Biochemist: The target is the nitrogen fixation protein NifD from Nitrospirota, possibly just one domain: MKMIQAVIRTERFKTVEEALDKSGYSSLTTTMVMGRGHQKGLQVGSTHYTTLPKQMVWVVVEDDQVEKAVDIIATAAETGNIGDGKIFVLNVADVIRIRTRERGASAI

The starting binder is a nanobody, numbered sequentially rather than by an antibody scheme: QVQLVESGGGLVQVGGSLRLSCVVSGSVSSRILIGWYRQAPGKRREMVADITSAGNTNYAGSVKGRFTISRDNAKKTSYLQMNNVKPEDTGVYYCRLLYDGVYWGQGTQVTVSS

Here is the predicted structure of the unmutated complex.
């Protein structure tokens, strides 16, 4: 099992969410985060922002679904401009459903 | 099975206009994101424009103000209107659909000549 952790533009979250849902990955977790990339922040009027809001999305998939899920997320999130974000693929040792204590793939 | 068919490519003079079409066929209840990409010889395929299901558009900086993407849901068709074309717009133009996965068309050649 792998966790796909994507840091994306906030304005692309709805498109990513829709694409994942249509593709059968309806279980996702998301949070807003503040990130600093190579663009070194933003000047707006007299205010300089050193970090910018991004959306973080997590989805856990089986190993054979990683490339499909990554392609869906990247396609939905990209604009072709600097600041499109990144996808991290992490190993998941186990998943445990809190209510039932089911483990592994059945708990996703 | 979902298929994408591009049309409207061809030869166009510098400063001219061309309209590309992408028709989606097969069992598609929603088209979440429709995009156009292009590939010039010796270059990687690059984003040109896309349009979300809500109608929000995104353009590459090199085409902004010159190209317009649109969609006609009744015809299951996306259009790329290319105005004031330049030699650097030459390449193979690919339609891409995001639905329950990512689908690509076979491409249509656009050649800009003086």
């Amino acid at each position: 099992m792998k966790m796909i952790q994507a840091v994306i533009r906030t304005e692309r979250f709805k498109t990513v969410e829709e694409a994942l849902d249509k593709s059968g990955y309806s279980s996702l977790t998301t949070t807003m985060v503040m990130g600093r990339g190579h663009q070194k922040g933003l000047q707006v009027g007299s205010t300089h922002y050193t970090t910018l809001p991004k959306q973080m999305v997590w989805v856990v998939v089986e190993d054979d679904q990683v490339e499909k899920a990554v392609d869906i997320i990247a396609t939905a999130a990209e604009t072709g401009n600097i600041g499109d974000g990144k996808i991290f693929v992490l190993n998941v040792a186990d998943v445990i459903r809190i209510r039932t204590r089911e483990r592994g793939a059945s708990a996703i | 099975q979902v298929q994408l068919v591009e049309s409207g490519g061809g030869l166009v003079q510098v400063g001219g206009s061309l309209r590309l079409s992408c028709v989606v066929s097969g069992s598609v209840s929603s088209r979440i994101l429709i995009g156009w990409y292009r590939q010039a010889p010796g270059k990687r395929r690059e984003m040109v424009a896309d349009i979300t299901s809500a109608g929000n558009t995104n353009y590459a900086g090199s085409v902004k103000g010159r190209f317009t993407i649109s969609r006609d849901n009744a015809k299951k068709t996306s259009y790329l209107q290319m105005n004031n074309v330049k030699p650097e717009d030459t390449g193979v133009y690919y339609c891409r659909l995001l639905y329950d996965g990512v689908y690509w068309g076979q491409g249509t050649q656009v050649t800009v000549s003086s």

Where do they meet?

Structural biologist: On the target's helical residues Arg12 to Ser23 and Lys68 to Ala76, and its loop from Glu78 to Asn81. All structures and outcomes here are computed, not measured.

Biochemist: Are the binder edits Ile32→Leu, Asp50→Glu and Asn58→Pro a gain or a loss?

Structural biologist: A large predicted loss, with no reliable pose. Originally, Ile32 in CDR1 rests against target Glu18, Ala19 and Lys22. In CDR2, Asp50 forms a salt bridge with target Arg12, and Asn58 hydrogen-bonds to the target's Thr79 backbone, which proline's side chain cannot do.

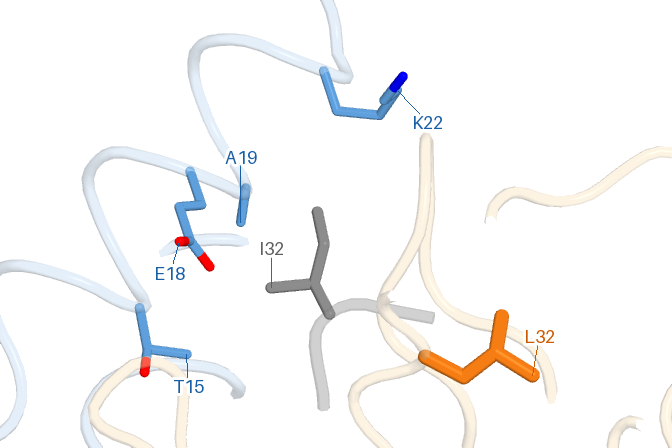
Ile32→Leu overlaid on the earlier pose near target Glu18, Ala19 and Lys22, with the old side chain gray, the new orange and target residues blue. In every panel, a dashed line is a polar contact in that particular model; the text goes by what most predictions agree on, which may be fewer bonds.

Biochemist: Do Ile32→Met, Asn58→His and Val102→Lys disrupt association?

Structural biologist: Yes, severely, in the prediction. Val102 in CDR3 normally lies against target Asp71 and Thr75. Lysine might seem to suit that aspartate, but no dependable pose emerges.

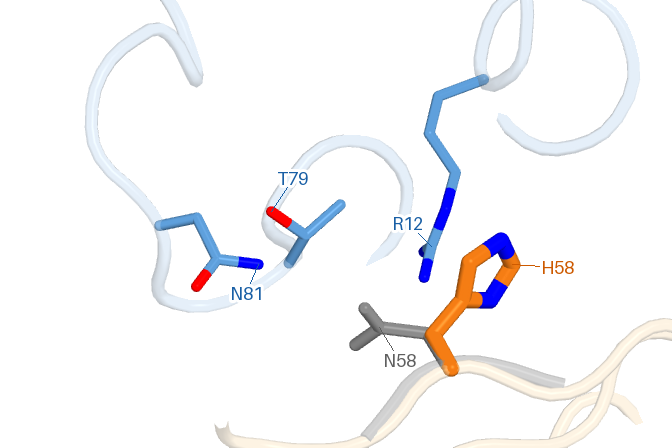
Asn58→His overlaid on the earlier pose near target Arg12 and Thr79.

Biochemist: After Asn58→His, Asp100→Trp and Gly101→Tyr, how does binding compare?

Structural biologist: It is predicted to be far worse, and the placement is uncertain. CDR3's Asp100 sits against target Lys22, while Gly101 grazes target Ser23 and Ile72. Two large rings may crowd this turn.

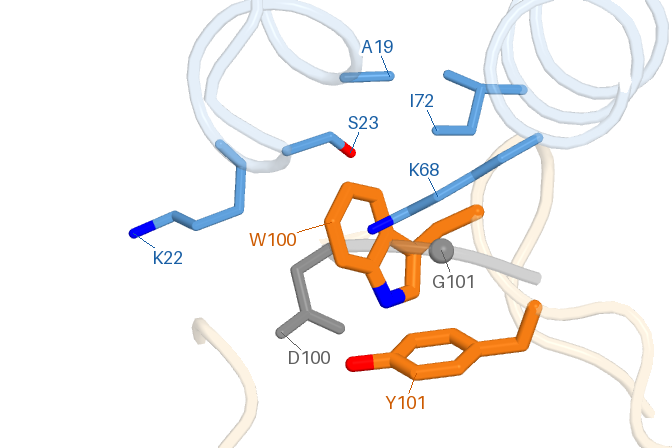
Asp100→Trp and Gly101→Tyr overlaid on the earlier pose near target Lys22, Ser23 and Ile72.

Biochemist: Ile32→Asp, Asn58→His and Gly101→Thr: keep or toss?

Structural biologist: Toss; predicted binding worsens. His58 hydrogen-bonds to target Arg12, and Thr101 makes only glancing contact. Asp32 gives up isoleucine's packing, perhaps because it is shorter and shares the charge of target Glu18.

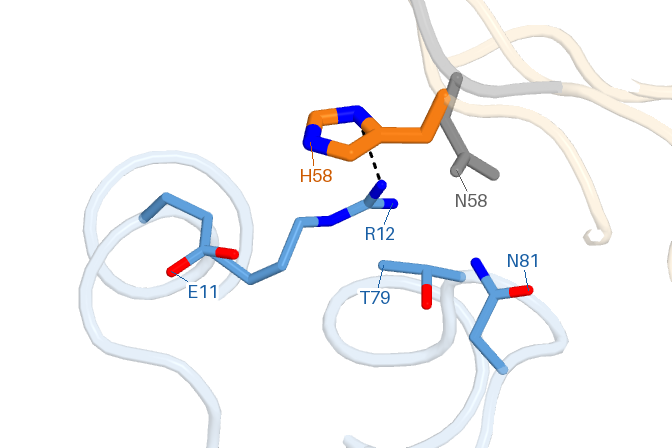
Asn58→His near target Arg12, Thr79 and Asn81.

Biochemist: Is the binder worse after Ser53→Thr, Leu98→Val and Asp100→Ser?

Structural biologist: Yes, much worse as modelled, without a trustworthy pose. Ser53 in CDR2 ordinarily hydrogen-bonds to target Glu18. Leu98 in CDR3 nestles between the helices against target Ala19, Ile72, Thr75 and Ala76, and valine may not reach far enough.

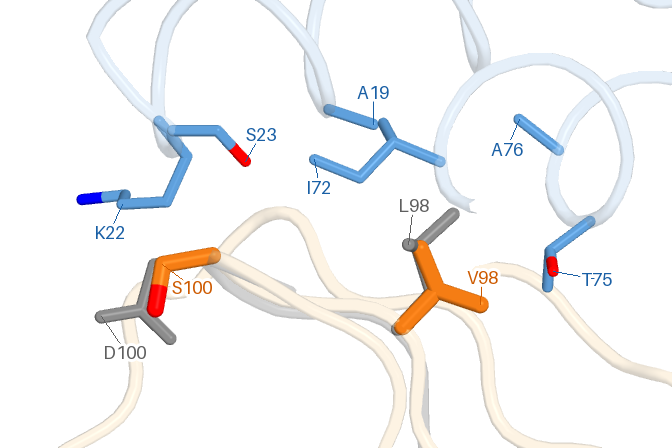
Leu98→Val and Asp100→Ser overlaid on the earlier pose near target Ala19, Lys22 and Ile72.

Biochemist: How would it fare carrying Ser29→Trp, Leu98→Phe and Asp100→Ser?

Structural biologist: Far worse, by prediction, with its position unresolved. CDR1's Ser29 only brushes target Lys22. Phenylalanine may fit Leu98's niche poorly, though Ser100 also removes a negative charge beside that lysine.

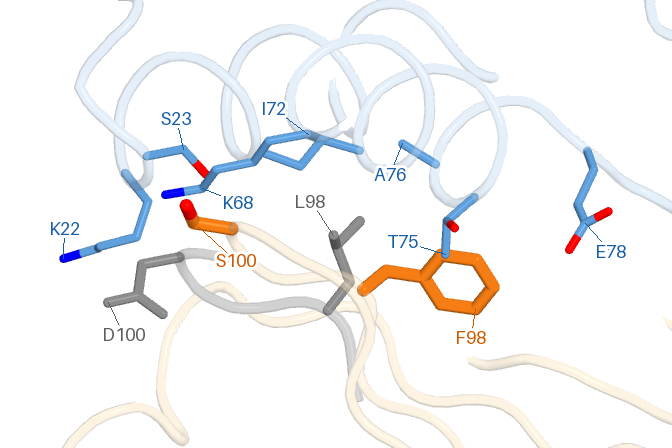
Leu98→Phe and Asp100→Ser overlaid on the earlier pose near target Lys22, Ile72 and Ala76.

Biochemist: Gain or loss for Ser30→Tyr, Thr52→Val and Ala54→Asp?

Structural biologist: A predicted wash, so the starting design stays. Unlike serine, Tyr30 in CDR1 reaches target Glu18, packing and hydrogen-bonding there, while CDR2's Val52 and Asp54 add little. Possibly offsetting this, the binder's Ser53 loses its bond to Glu18, and its Leu33 leaves target Thr15 and Ala76.

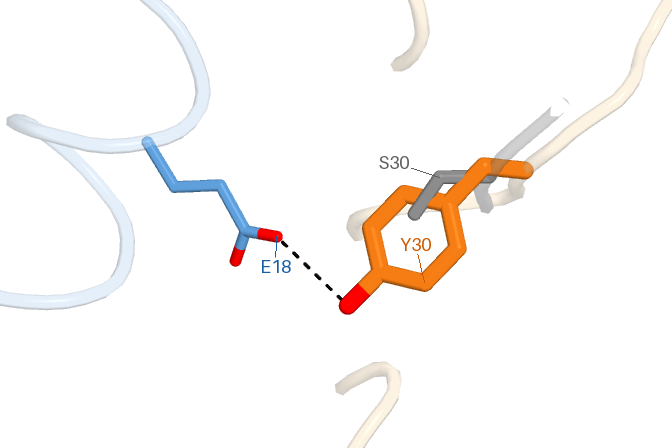
Ser30→Tyr near target Glu18.

Biochemist: Is association disrupted by Leu33→Val, Leu98→Ile and Asp100→Gly?

Structural biologist: Yes, badly, the prediction suggests, and no pose is convincing. Both leucines normally touch target Ala76. Their replacements stay hydrophobic but branch nearer the backbone, so shape may matter, although glycine also changes the CDR3 turn.

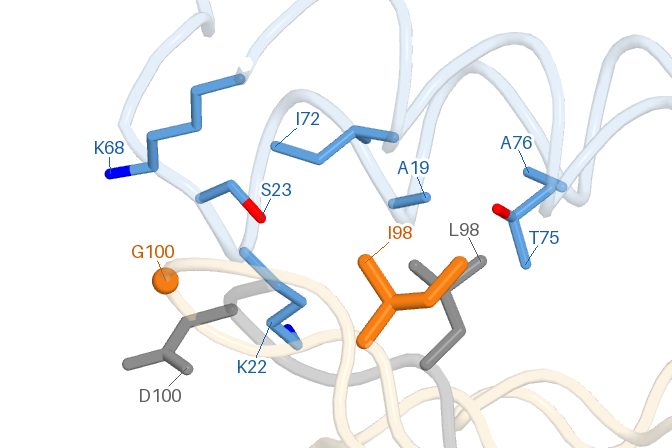
Leu98→Ile and Asp100→Gly near target Ala19, Lys22, Ile72 and Ala76.

Biochemist: How does binding compare following Asp50→Leu, Arg96→Lys and Tyr99→Asp?

Structural biologist: Predicted binding is better, making this the best design so far. Leu50 trades the salt bridge with target Arg12 for packing against target Glu78 and Thr79, and the binder's Asn58 now hydrogen-bonds to Arg12. In CDR3, Lys96 replaces arginine's salt bridge to Glu78 with a hydrogen bond to target Thr75, while Asp99 loses tyrosine's packing against target Lys22. Close fit may outweigh exposed charge pairs here, but no edit is isolated.

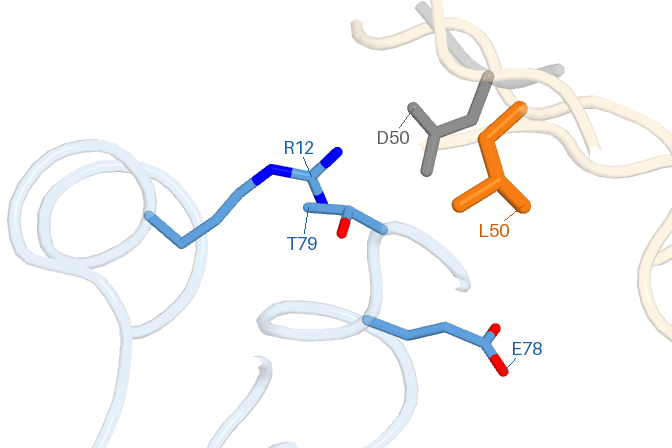
Asp50→Leu near target Arg12, Glu78 and Thr79.

Biochemist: On that design, do we keep or toss Ser30→Tyr, Thr52→Val and Asp99→Tyr?

Structural biologist: Keep; modelled binding improves. The restored Tyr99 lies along target Lys22 and hydrogen-bonds to it, where aspartate hardly touched. A ring plausibly suits lysine's long carbon chain. Tyr30 and Val52 make only light contact, and the binder's Leu33 now meets target Thr75.

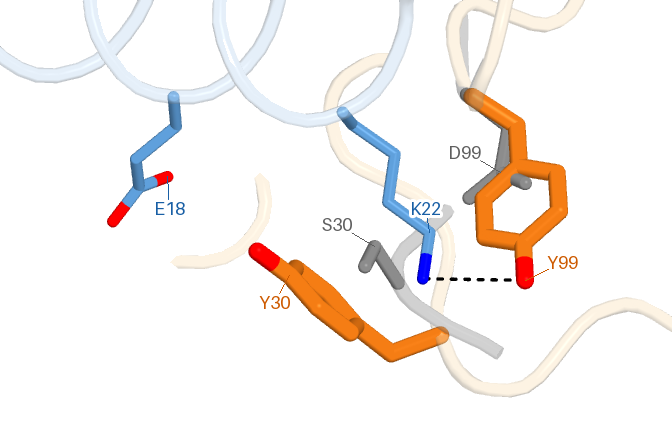
Asp99→Tyr and Ser30→Tyr near target Lys22 and Glu18.

Biochemist: Do Ser29→Thr, Ala54→Asp and Asn56→Thr make it worse than the best design so far?

Structural biologist: No, it is predicted to bind better, and all three carry forward. The contacts don't explain why: Thr29 skims target Lys22 as serine did, and CDR2 positions 54 and 56 have no consistent partner before or after.

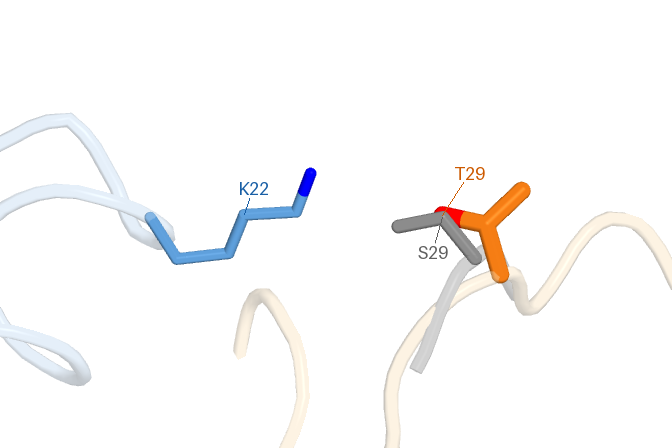
Ser29→Thr near target Lys22.

Biochemist: Were it to carry Asn58→Tyr, Lys96→His and Tyr99→Asn, how would it fare?

Structural biologist: Far worse, according to the prediction. Tyr58 and His96 still make contact but lose the hydrogen bonds to target Arg12 and Thr75, respectively. Asn99 scarcely reaches target Lys22, and the binder's Leu50 loses its packing against the target loop.

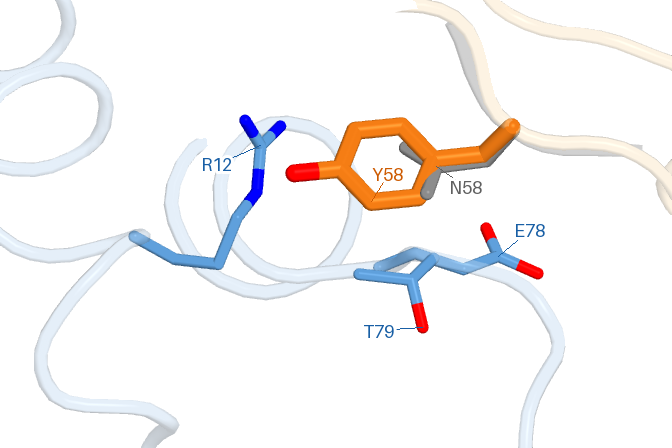
Asn58→Tyr near target Arg12, Glu78 and Thr79.

Biochemist: Are Leu50→Gln, Tyr99→Ser and Asp100→Thr a gain or a loss?

Structural biologist: A heavy predicted loss, with no credible pose. Position 50 turns polar, and target Lys22 is offered neither ring nor negative charge from this turn. Either change could contribute.

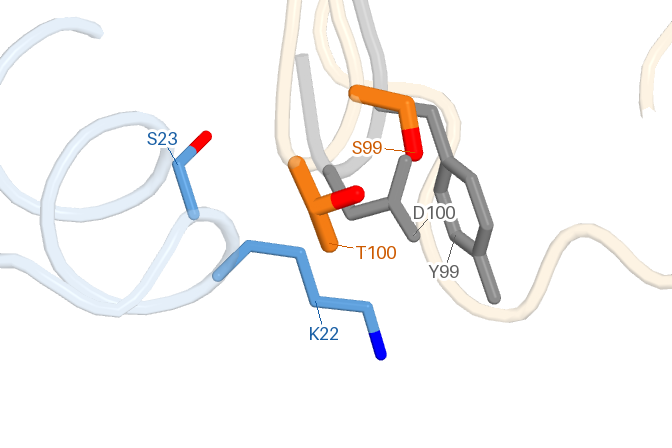
Asp100→Thr and Tyr99→Ser overlaid on the earlier pose near target Lys22 and Ser23.

Biochemist: Do Val52→Thr, Thr56→Asn and Lys96→Arg disrupt association?

Structural biologist: Yes, sharply, as computed, leaving the pose in doubt. All three restore starting residues. Only Lys96 has a firm contact to lose, with target Thr75, so it is my tentative suspect.

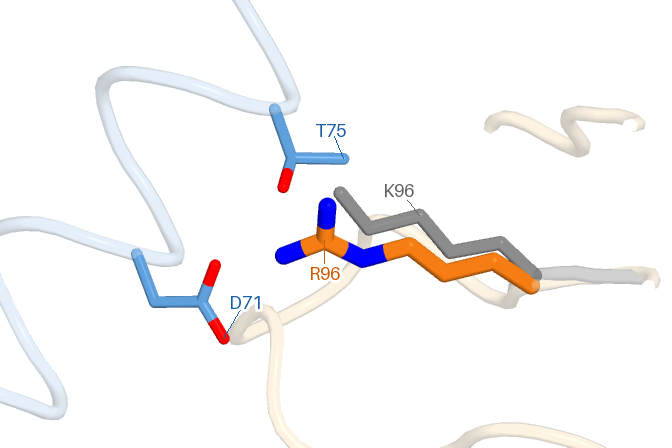
Lys96→Arg overlaid on the earlier pose near target Asp71 and Thr75.

Biochemist: With Ile32→Lys, Asn58→Gln and Val102→Lys, how does it compare?

Structural biologist: Predicted binding is far poorer, and the binder cannot be placed reliably. Two compact hydrophobic contacts give way to long, charged chains, one beside target Lys22. Glutamine may also overshoot Asn58's bond to target Arg12.

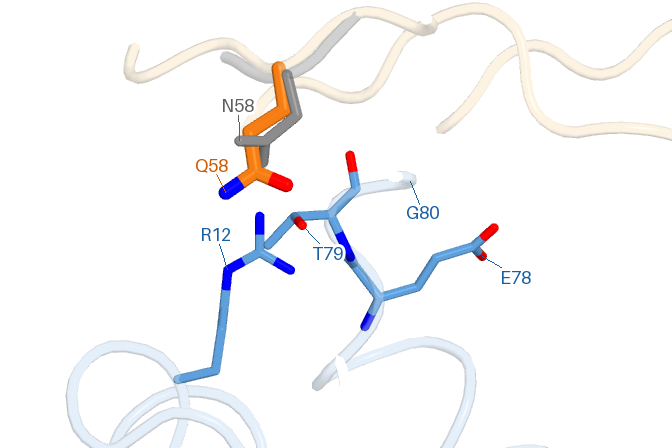
Asn58→Gln overlaid on the earlier pose near target Arg12 and Thr79.

Biochemist: Leu50→Asp, Val52→Thr and Lys96→Arg: keep or toss?

Structural biologist: Toss; expected binding falls steeply. Asp50 regains the salt bridge with target Arg12, but leucine's packing goes, as does the binder's Asn58 bond to Arg12. Arg96 touches target Thr75 without hydrogen-bonding. Both designs pairing Thr52 with Arg96 in this background suffer, so Asp50 need not be responsible.

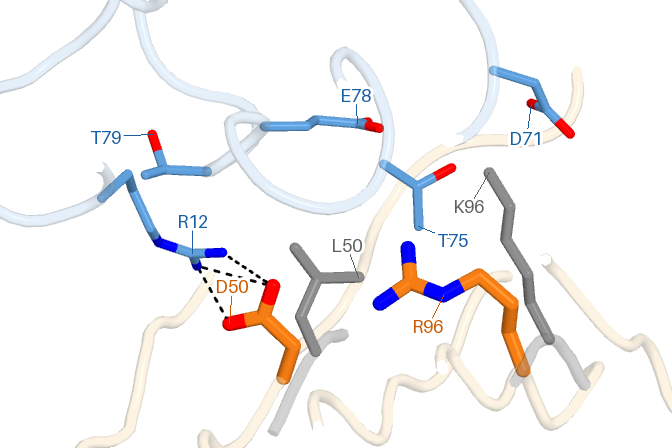
Leu50→Asp and Lys96→Arg near target Arg12, Thr75 and Glu78.

Biochemist: Is it a worse binder after Ile32→Val, Asn58→Ser and Asp100→Asn?

Structural biologist: Yes, it is modelled as worse. Ser58 keeps the bond to target Arg12, and Asn100 the backbone bond to target Ser23. However, binder positions 32, 99 and 100 all stop packing against target Lys22, and Tyr30's new contact there apparently doesn't compensate.

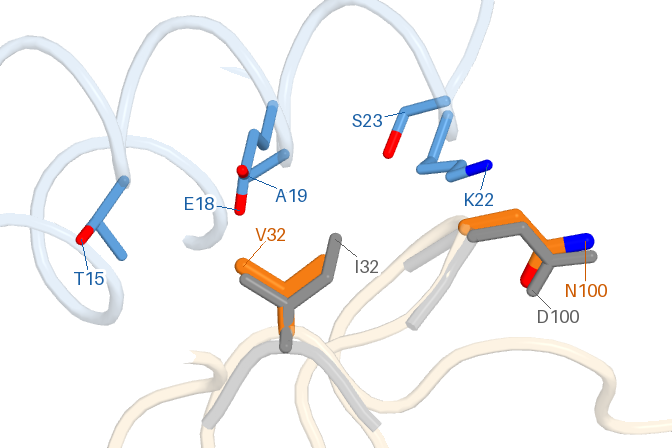
Ile32→Val and Asp100→Asn near target Glu18, Lys22 and Ser23.

Biochemist: How would it fare with Leu50→Phe, Lys96→Asp and Leu98→Tyr?

Structural biologist: Much worse, the prediction says, with no settled pose. Rings may be too bulky for the leucines' places, and Asp96 brings negative charge near target Asp71 and Glu78.

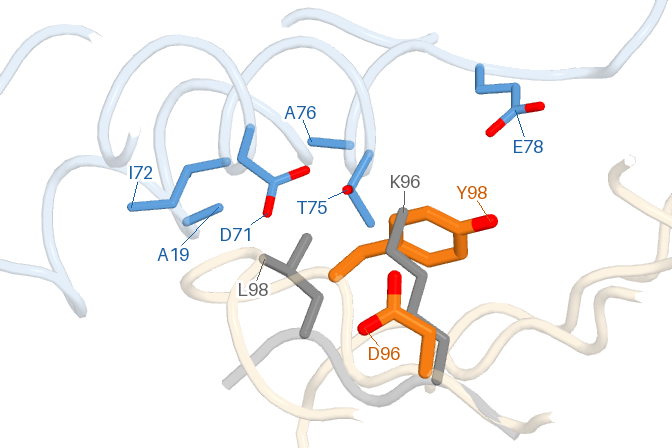
Leu98→Tyr and Lys96→Asp overlaid on the earlier pose near target Asp71, Thr75 and Glu78.

Biochemist: Which design is best overall?

Structural biologist: The one carrying Ser29→Thr, Ser30→Tyr, Asp50→Leu, Thr52→Val, Ala54→Asp, Asn56→Thr and Arg96→Lys. It is predicted to bind far better than the start, with a confidently modelled interface.

Its sequence is: QVQLVESGGGLVQVGGSLRLSCVVSGSVTYRILIGWYRQAPGKRREMVALIVSDGTTNYAGSVKGRFTISRDNAKKTSYLQMNNVKPEDTGVYYCKLLYDGVYWGQGTQVTVSS

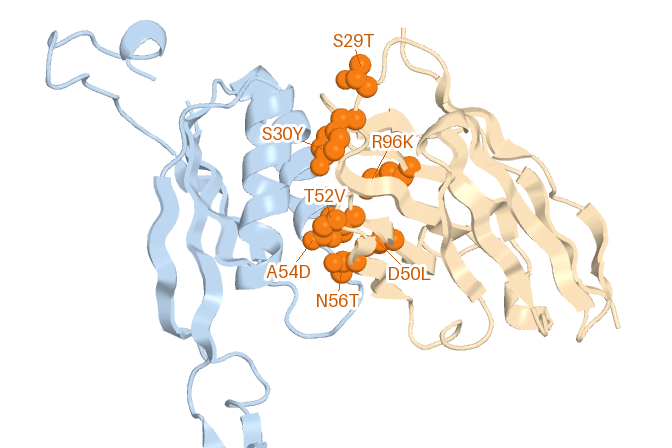
The final complex, with the target pale blue, the binder pale orange and side chains differing from the start as orange spheres.

Biochemist: What does this target want from a binder?

Structural biologist: The predictions favor Leu98 between the helices, flanked by hydrophobic Leu33 and Val102. They favor Ile32, aromatic Tyr99 and acidic Asp100 around target Lys22, with Tyr30 reaching target Glu18. At the target's Glu78 loop, they favor packing from Leu50 and the framework's Tyr37 and Met47, alongside hydrogen bonds from Asn58 to target Arg12 and Lys96 to target Thr75.

Because edits come in groups, individual preferences remain inferences. Still, the predictions argue against reshaping Leu98, putting charge at 32 or 102, stripping contacts from target Lys22, or trading close packing for a salt bridge.